A binder for this site on bacterial pentose-5-phosphate-3-epimerase faces a mixed chemical problem. Strand backbone, hydrophobic side chains and charged groups lie close together, and covering any polar group means making up for the water it loses.

The target sequence is: MKIAPSILSADFANLLQDVKEIEEDADLLHIDVMDGHFVPNITIGPVVVKALRQYTSLPFDVHLMIENPDLYIEDFVKAGADIITVHQEACVHLHRTIQRIKGHEVHIRCCTESCHTS

The starting design, an 83-residue minibinder, is: LFKFLFKLFVEDDDYDDDDDEEAVFYFYFEFSDGTISMSFESYSGGGGSASATFTLTPSSTNKRDIFREVVPKAKEIVREYLQ

In silico complex, binder last:
């Protein structure tokens, strides 16, 4: 069994400290990205992912709860994402987006809106 | 008072099976007033879902120690659920 704690519940004023406290007991880091349009909340973007990348060796499991995720996937790949989950109902051109990502050695997953509401 | 959300994957020892329908559990826990409340939701490829709530009293108030105590318990709950 693999464990991926989410930074959604972290103290963002002390984010790296919170990550370091759980890092040795985690297999991946789960990163919930929200844009205030696909879901009511706004969380973080590629800038935060990039800032964390150099301070941990954990794989990044990035969950994009955003509209038009195909516009931003490359930015998250460049920021250091290892897994990108998108909601297929938010993708206009999902097939084309998947083809672009496969050139970047990143695993893409598709899910429905209900898989993130817990 | 603090909270954790974590995703738990149930995979076999098969490293090649990335397109499989793995079971995924979302655990939410909150430490408040000396106790941990913990709940999970499960999503399967069959479209089914399940949830449960669990409470425990930790042996420490330290965030790292509480996380170390919670993780084995979450794995135990998942093993029992999958039987």
């Amino acid at each position: 069994m693999k464990i991926a704690p989410s930074i959604l519940s972290a103290d963002f004023a002390n984010l790296l400290q919170d990550v370091k406290e759980i890092e040795e007991d985690a297999d991946l880091l789960h990163i919930d990205v929200m844009d205030g349009h696909f879901v009511p909340n706004i969380t973080i973007g590629p800038v935060v992912v990039k800032a964390l990348r150099q301070y941990t060796s954990l794989p990044f499991d990035v969950h994009l709860m955003i509209e038009n995720p195909d516009l931003y996937i490359e930015d998250f790949v460049k920021a250091g994402a290892d897994i990108i989950t998108v909601h297929q109902e938010a993708c206009v051109h999902l097939h084309r987006t998947i083809q672009r990502i496969k050139g970047h050695e990143v695993h893409i997953r598709c899910c429905t809106e209900s898989c993130h509401t817990s | 008072l603090f909270k954790f959300l974590f995703k738990l994957f149930v995979e076999d020892d098969d490293y090649d099976d990335d397109d499989d329908e793995e079971a995924v559990f979302y655990f939410y826990f909150e430490f408040s007033d000396g106790t941990i409340s913990m709940s999970f939701e499960s999503y399967s490829g069959g479209g089914g879902s399940a949830s449960a709530t669990f409470t425990l009293t930790p042996s420490s108030t330290n965030k790292r120690d509480i996380f170390r105590e919670v993780v084995p318990k979450a794995k135990e709950i998942v093993r029992e659920y999958l039987q």

All structures and effects described here are computed predictions, not measurements. The binder begins with its first strand paired along the target's N-terminal strand and its helix lying across target M1, I3, P5 and I22. Each candidate is made from the template, meaning the best design so far.

Could you tell me whether K7E with E41Q is likely to hurt the interaction? No, predicted binding stays about the same. On the binder's first strand, K7 forms a salt bridge with target D61 but sits near the like-charged target R109. E7 keeps the backbone hydrogen bond to target A4 and touches target H30, but now lies beside the like-charged D61. On the third strand, Q41 loses the hydrogen bond to target S118. Exchanging one repulsion for another may explain why so little changes. The starting design remains the template.

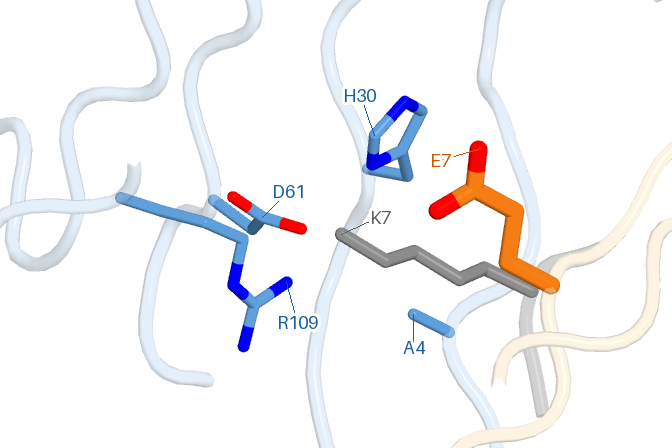
K7E is shown near target A4, H30, D61 and R109, with the old side chain gray, the new one orange and target residues blue. The close-ups each come from a single predicted structure, whose polar contacts are dashed; the discussion ignores those that don't recur across predictions.

Does binding survive F9W and E11K intact? Yes, it is predicted to hold about level. W9, on the first strand, keeps phenylalanine's contacts with target K2 and L28, and its larger ring also reaches target R109. In the following loop, reversing the charge at position 11 removes a salt bridge to target K2. A gain may be offsetting a loss, and neither mutation is kept.

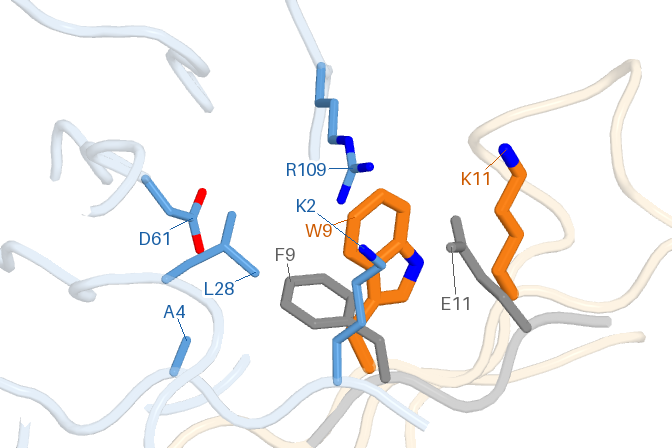
F9W and E11K are shown with target K2, L28 and R109.

Is binding diminished in the candidate carrying R64K and F67G? Yes, the prediction is far worse. In the template's helix, R64 rests against target E21, while F67 lies against target P5, I22 and D25. The candidate cannot be placed reliably on the target, so its contacts are unknown. Glycine removes the ring and tends to destabilize helices, making it the likelier cause, though the pair does not prove this. Both are dropped.

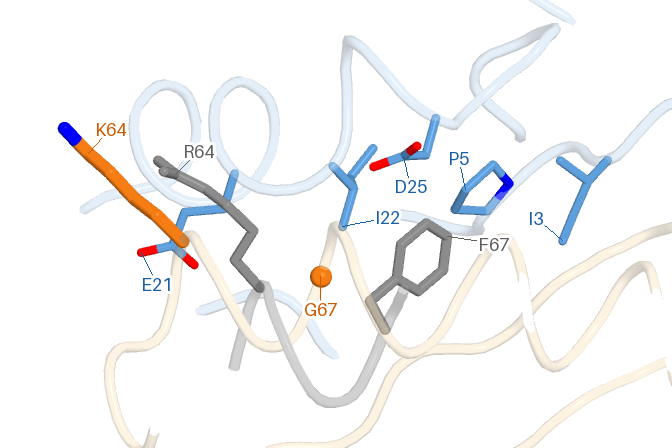
F67G and R64K are shown with target P5, E21, I22 and D25.

Thinking about L5V for the binder: is it worth it? Probably, yes, as a gain in binding is predicted. This first-strand residue touches target S6 and shares a backbone hydrogen bond with it both before and after, so the contacts do not explain the gain. Valine's preference for strand geometry could play a part. L5V enters the template.

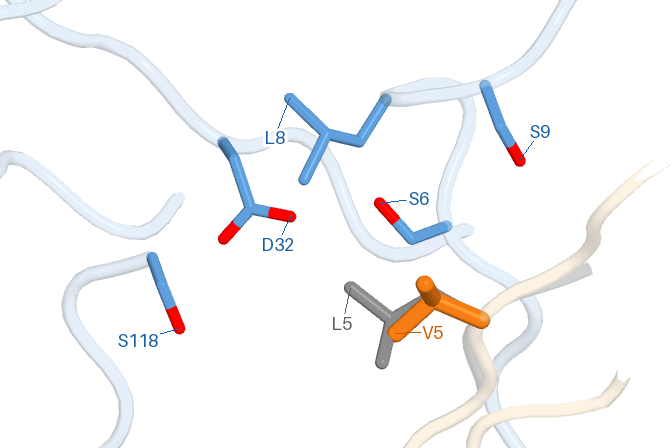
L5V is shown with target S6, L8 and S9.

Does F67H weaken or strengthen binding? It weakens it, according to the prediction. Histidine keeps the contact with target I22 but loses those with target P5 and D25. Its smaller, more polar ring probably covers this partly hydrophobic patch less well. The template keeps F67.

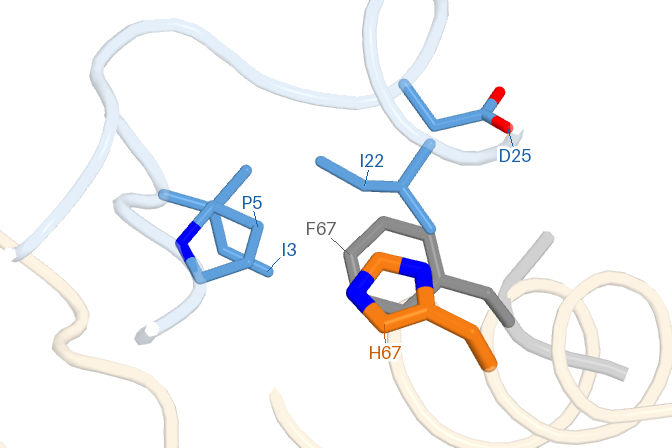
F67H is shown with target I3, P5, I22 and D25.

Would R64S together with K75H be likely to hurt the interaction? Yes, a large loss is predicted. In the current template, R64 forms a salt bridge with target E24. S64 touches target E21 instead, and binder R68 also loses its bridge to E24. Farther along the helix, H75 retains contact with target M1 and adds target I3. Lost charge pairing is a plausible cause, but the two mutations cannot be judged separately here. Neither is kept.

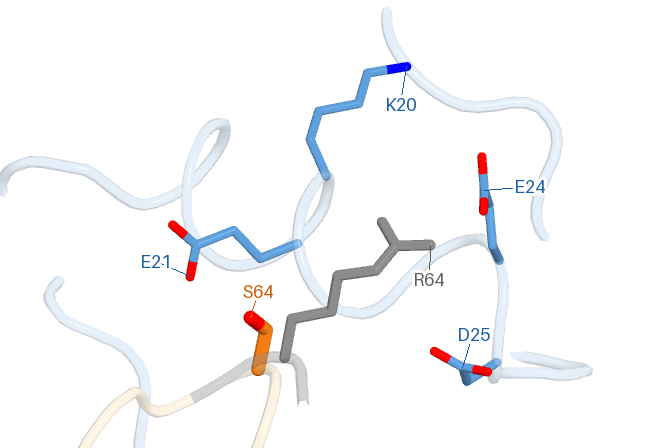
R64S is shown with target K20, E21, E24 and D25.

Does binding come through the binder mutation D18Q intact? Yes, essentially no change is expected. This loop position has no lasting contact with the target as either residue, which probably explains why its charge matters little. The template stays as it is.

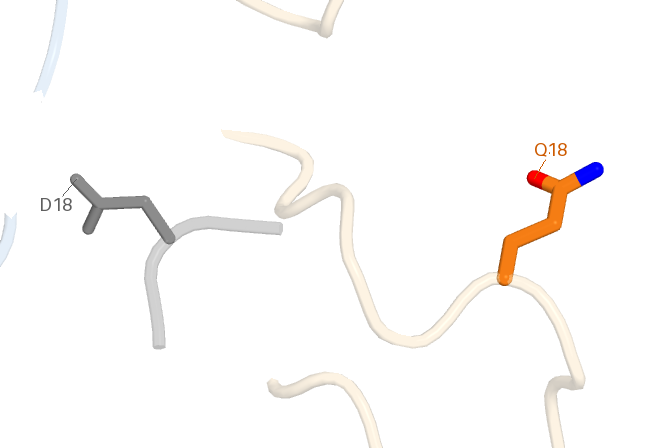
D18Q is shown with the old binder laid onto the new pose and no target residue near enough to draw.

Is binding diminished with K7R and F67M? Yes, predicted binding falls. R7 preserves the salt bridge to target D61 and adds a hydrogen bond to target T85, though it leaves target H30 and remains near target R109. M67 reaches target P5 and I22 but not D25, and binder L8 loses touch with target M1. A flexible chain may be a poor substitute for the flat ring, although R7 could also contribute. The pair is set aside.

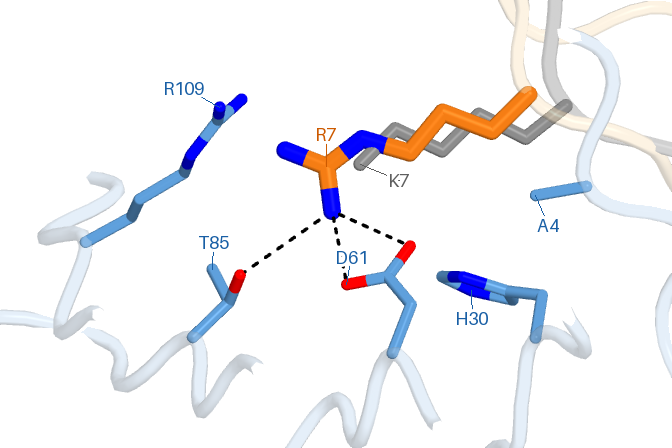
K7R is shown with target H30, D61, T85 and R109.

How about F6Y: is it worth making? Probably not, since binding is predicted to fall. F6, on the first strand, sits against target I3 and P5. Tyrosine holds only P5, and neighboring binder V5 loses its backbone hydrogen bond to target S6. The added hydroxyl may fit poorly in this hydrophobic spot and disturb the strand pairing. F6 stays.

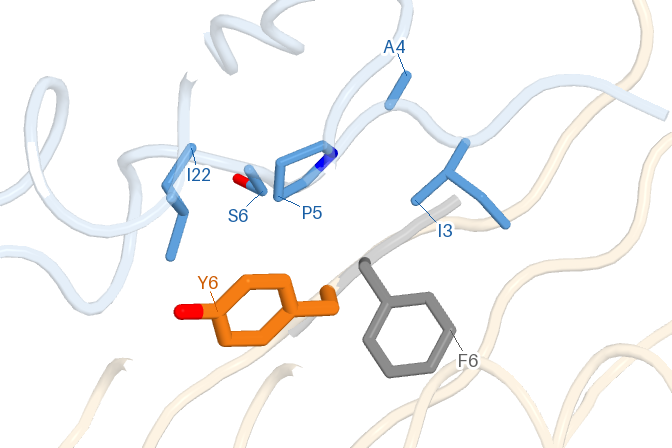
F6Y is shown with target I3, P5 and S6.

Do F4H and R64N weaken or strengthen binding? Together they weaken modelled binding. On the template's first strand, F4 only grazes target S9, and H4 makes similarly faint contacts with target P5, S6 and S9. N64 gives up the salt bridge to target E24 and rests on target E21. As with serine, a short neutral side chain may be unable to replace arginine, but H4 cannot be ruled out as a cause. Neither is carried forward.

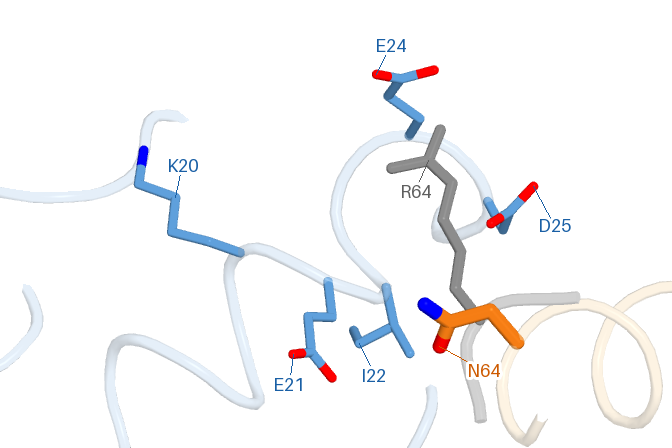
R64N is shown with target E21, E24 and D25.

May I ask whether E11R with K63D is likely to hurt the interaction? Yes, it is predicted to. Each charge reversal removes a salt bridge, between loop residue 11 and target K2 and between helix residue 63 and target D18. The binder shifts, and its R64 loses the bridge to target E24 as well. The earlier tolerance of E11K points tentatively to D63, an acid facing an acidic target helix. The template is unchanged.

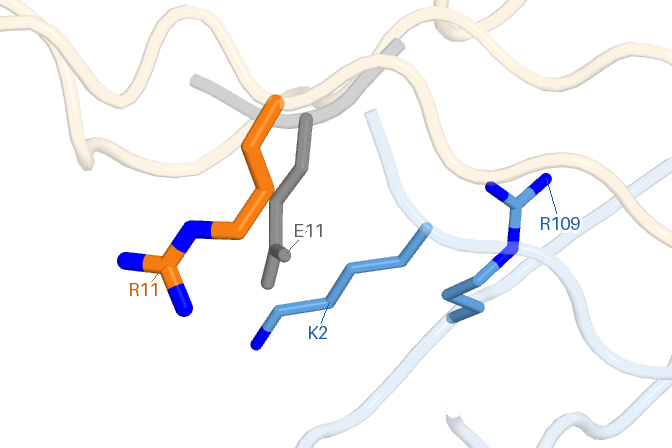
E11R is shown with target K2 and R109.

Does binding survive F67I intact? No, it is expected to weaken. Isoleucine touches target I22 but misses target P5 and D25. Hydrophobic character alone seems insufficient without the breadth of the phenyl ring, and F67 is retained.

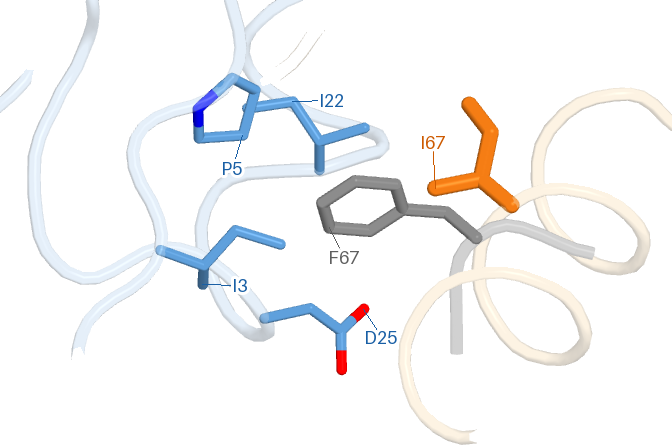
F67I is shown with target I3, P5, I22 and D25.

Is binding diminished in the K75I candidate? Yes, computed binding is weaker. K75 lies against target M1, whereas I75 meets target D25 with the binder in a different pose. Lysine's long, flexible chain may suit the target's N-terminus better than a branched one, though the rearrangement makes a local explanation uncertain. The template keeps K75.

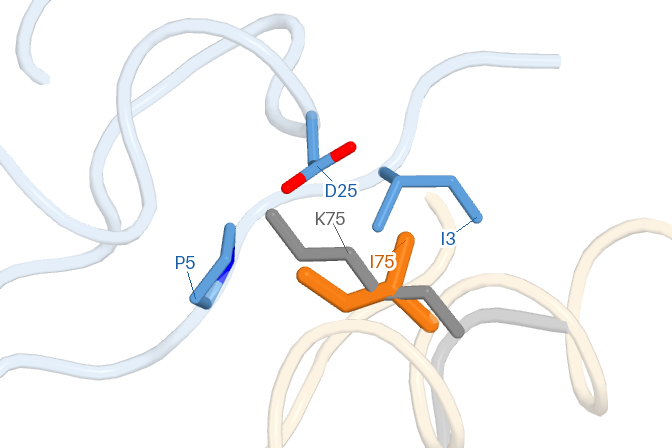
K75I is shown with target I3, P5 and D25, with the old binder laid onto the new pose.

Consider F9I with Y26W: are they worth it? Probably, yes, because stronger binding is predicted. I9 keeps the backbone hydrogen bond to target K2 while giving up packing against target K2 and L28. On the second strand, Y26 only brushes target H30, H63 and H116, whereas W26 settles against H30 and H116. The larger ring may fill a gap, and isoleucine may favor the strand, but neither effect is isolated. Both join L5V in the template.

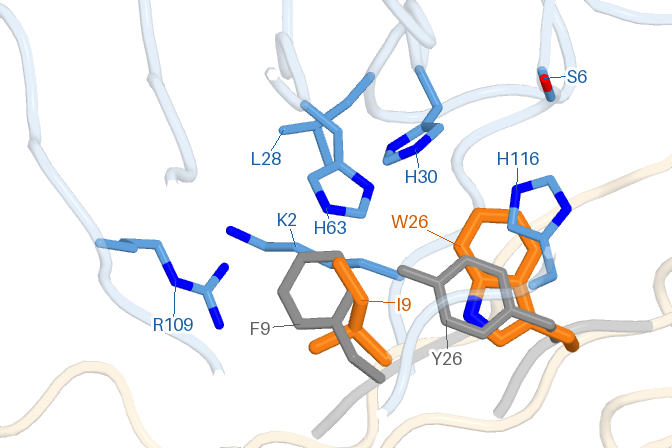
F9I and Y26W are shown with target K2, L28, H30 and H116.

Do E11Q and K75G weaken or strengthen binding? They are predicted to weaken it. Neutral Q11 loses the salt bridge to target K2. K75 covers target M1 and I3 in this template, while glycine scarcely reaches M1. Lost packing and a less stable helix would fit the other results at position 75, although Q11 may share the blame. Both are discarded.

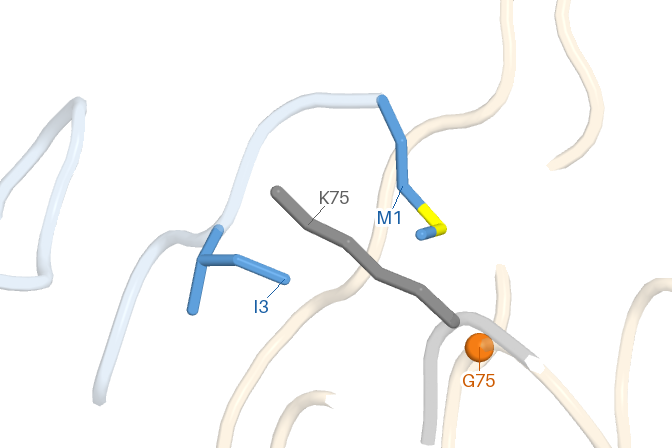
K75G is shown with target M1 and I3.

Could you say whether D20E with F67L is likely to hurt the interaction? Yes, a loss is expected. Loop residue D20 has only a glancing contact with target R109, and E20 has no steady one. L67 retains target I22 but loses target P5 and D25, and the backbone of binder V5 loses a hydrogen bond to target S9. The resemblance to F67I suggests that the missing ring is responsible. Neither mutation is adopted.

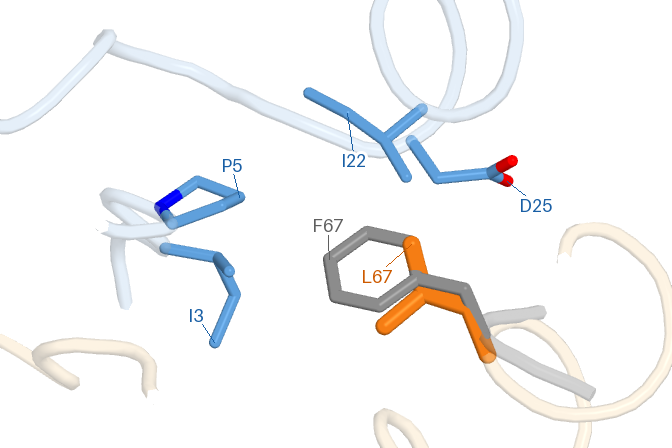
F67L is shown with target I3, P5, I22 and D25.

Does binding remain intact with D17Y? Yes, it is predicted to stay about the same. Aspartate at this loop position makes no steady contact, while tyrosine leans on target R109. Aromatic rings often pair well with arginine, but a contact from a possibly mobile loop may be worth little. The template keeps D17.

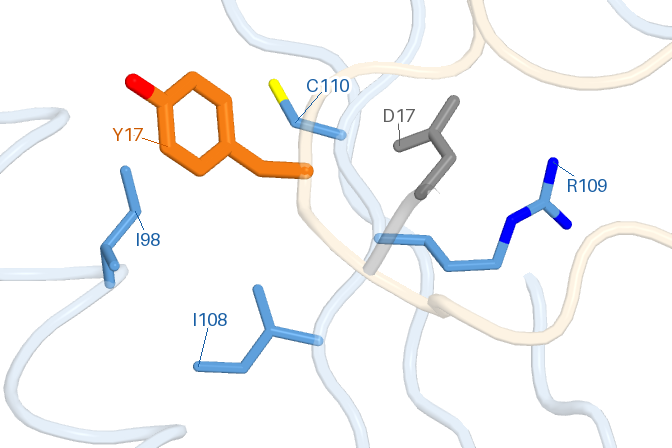
D17Y is shown with target I108, R109 and C110, with the old binder laid onto the new pose.

Is binding diminished in the candidate with V5N and D16Y? No, it is predicted to be enhanced. N5 keeps the backbone pairing with target S6 and hydrogen-bonds to target S9, which V5 reaches through its backbone. Binder F4 gains packing against target P5, S6 and A10, while binder E22 loses a salt bridge to target R109. Loop residue Y16, like the aspartate before it, has no steady target contact. A compact amide may suit the nearby serines, though an indirect effect of Y16 remains possible. Both enter the template.

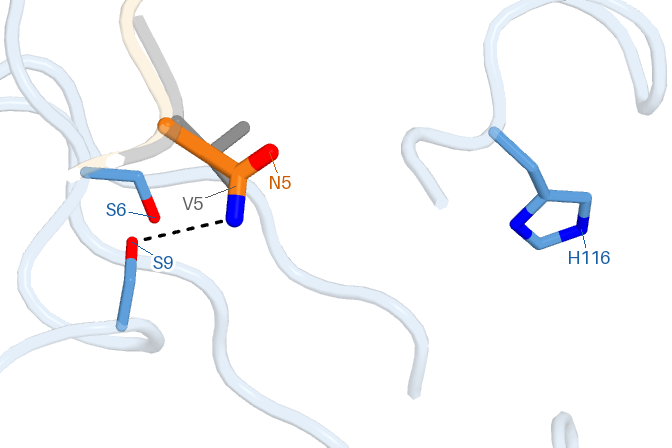
V5N is shown with target S6, S9 and H116.

What about F6I with D17Y: worth it? Not for binding, where little change is expected. I6 holds target I3 but loses target P5, and binder F4 loses its contacts with target P5, S6 and A10. Y17 only skims target I108 and R109. New contacts from binder K3, K7 and Y15 to target S9, H30 and I83, respectively, may compensate. The pair is not kept.

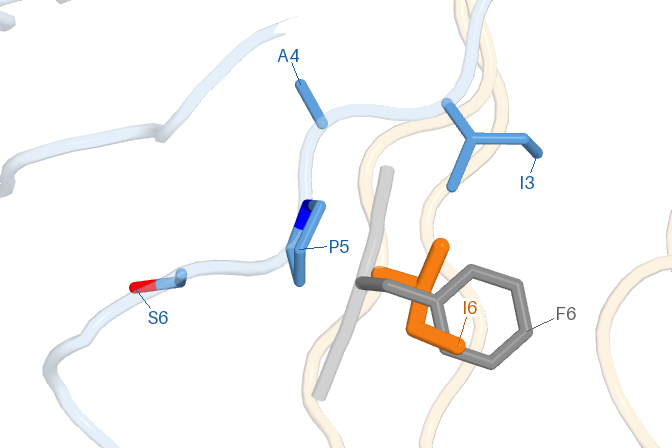
F6I is shown with target I3, A4, P5 and S6.

The best design overall carries N5 (by way of V5), I9, Y16 and W26. It is predicted to bind far better than the starting design, and its interface is modelled with confidence.

Its sequence is: LFKFNFKLIVEDDDYYDDDDEEAVFWFYFEFSDGTISMSFESYSGGGGSASATFTLTPSSTNKRDIFREVVPKAKEIVREYLQ

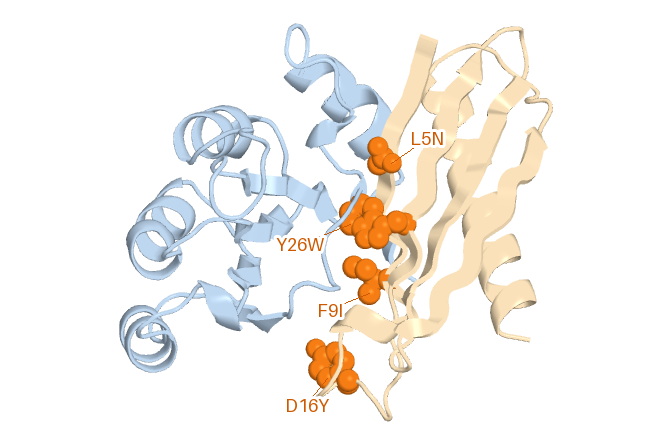
The whole final complex is shown with the target pale blue, the binder pale orange and the side chains that differ from the start as orange spheres.

For this target, the predictions favor a binder strand whose backbone at positions 5, 7 and 9 pairs with target S6, A4 and K2. Compact valine or asparagine suits position 5, and position 6 appears to need a nonpolar side chain against target I3. Isoleucine at 9 is favored together with tryptophan at 26, which rests on target H30. On the binder's helix, the clearest preference is for phenylalanine at 67, spanning target P5, I22 and D25. The predictions also favor lysine at 75 against target M1 and I3, and designs that keep positive side chains at 63, 64 and 68 facing the target's acidic helix, though that evidence comes from paired mutations and contacts. They disfavor tyrosine at 6, smaller or nonaromatic residues at 67, and loss of those long basic helix side chains, while single changes at loop positions 17 and 18 offer little.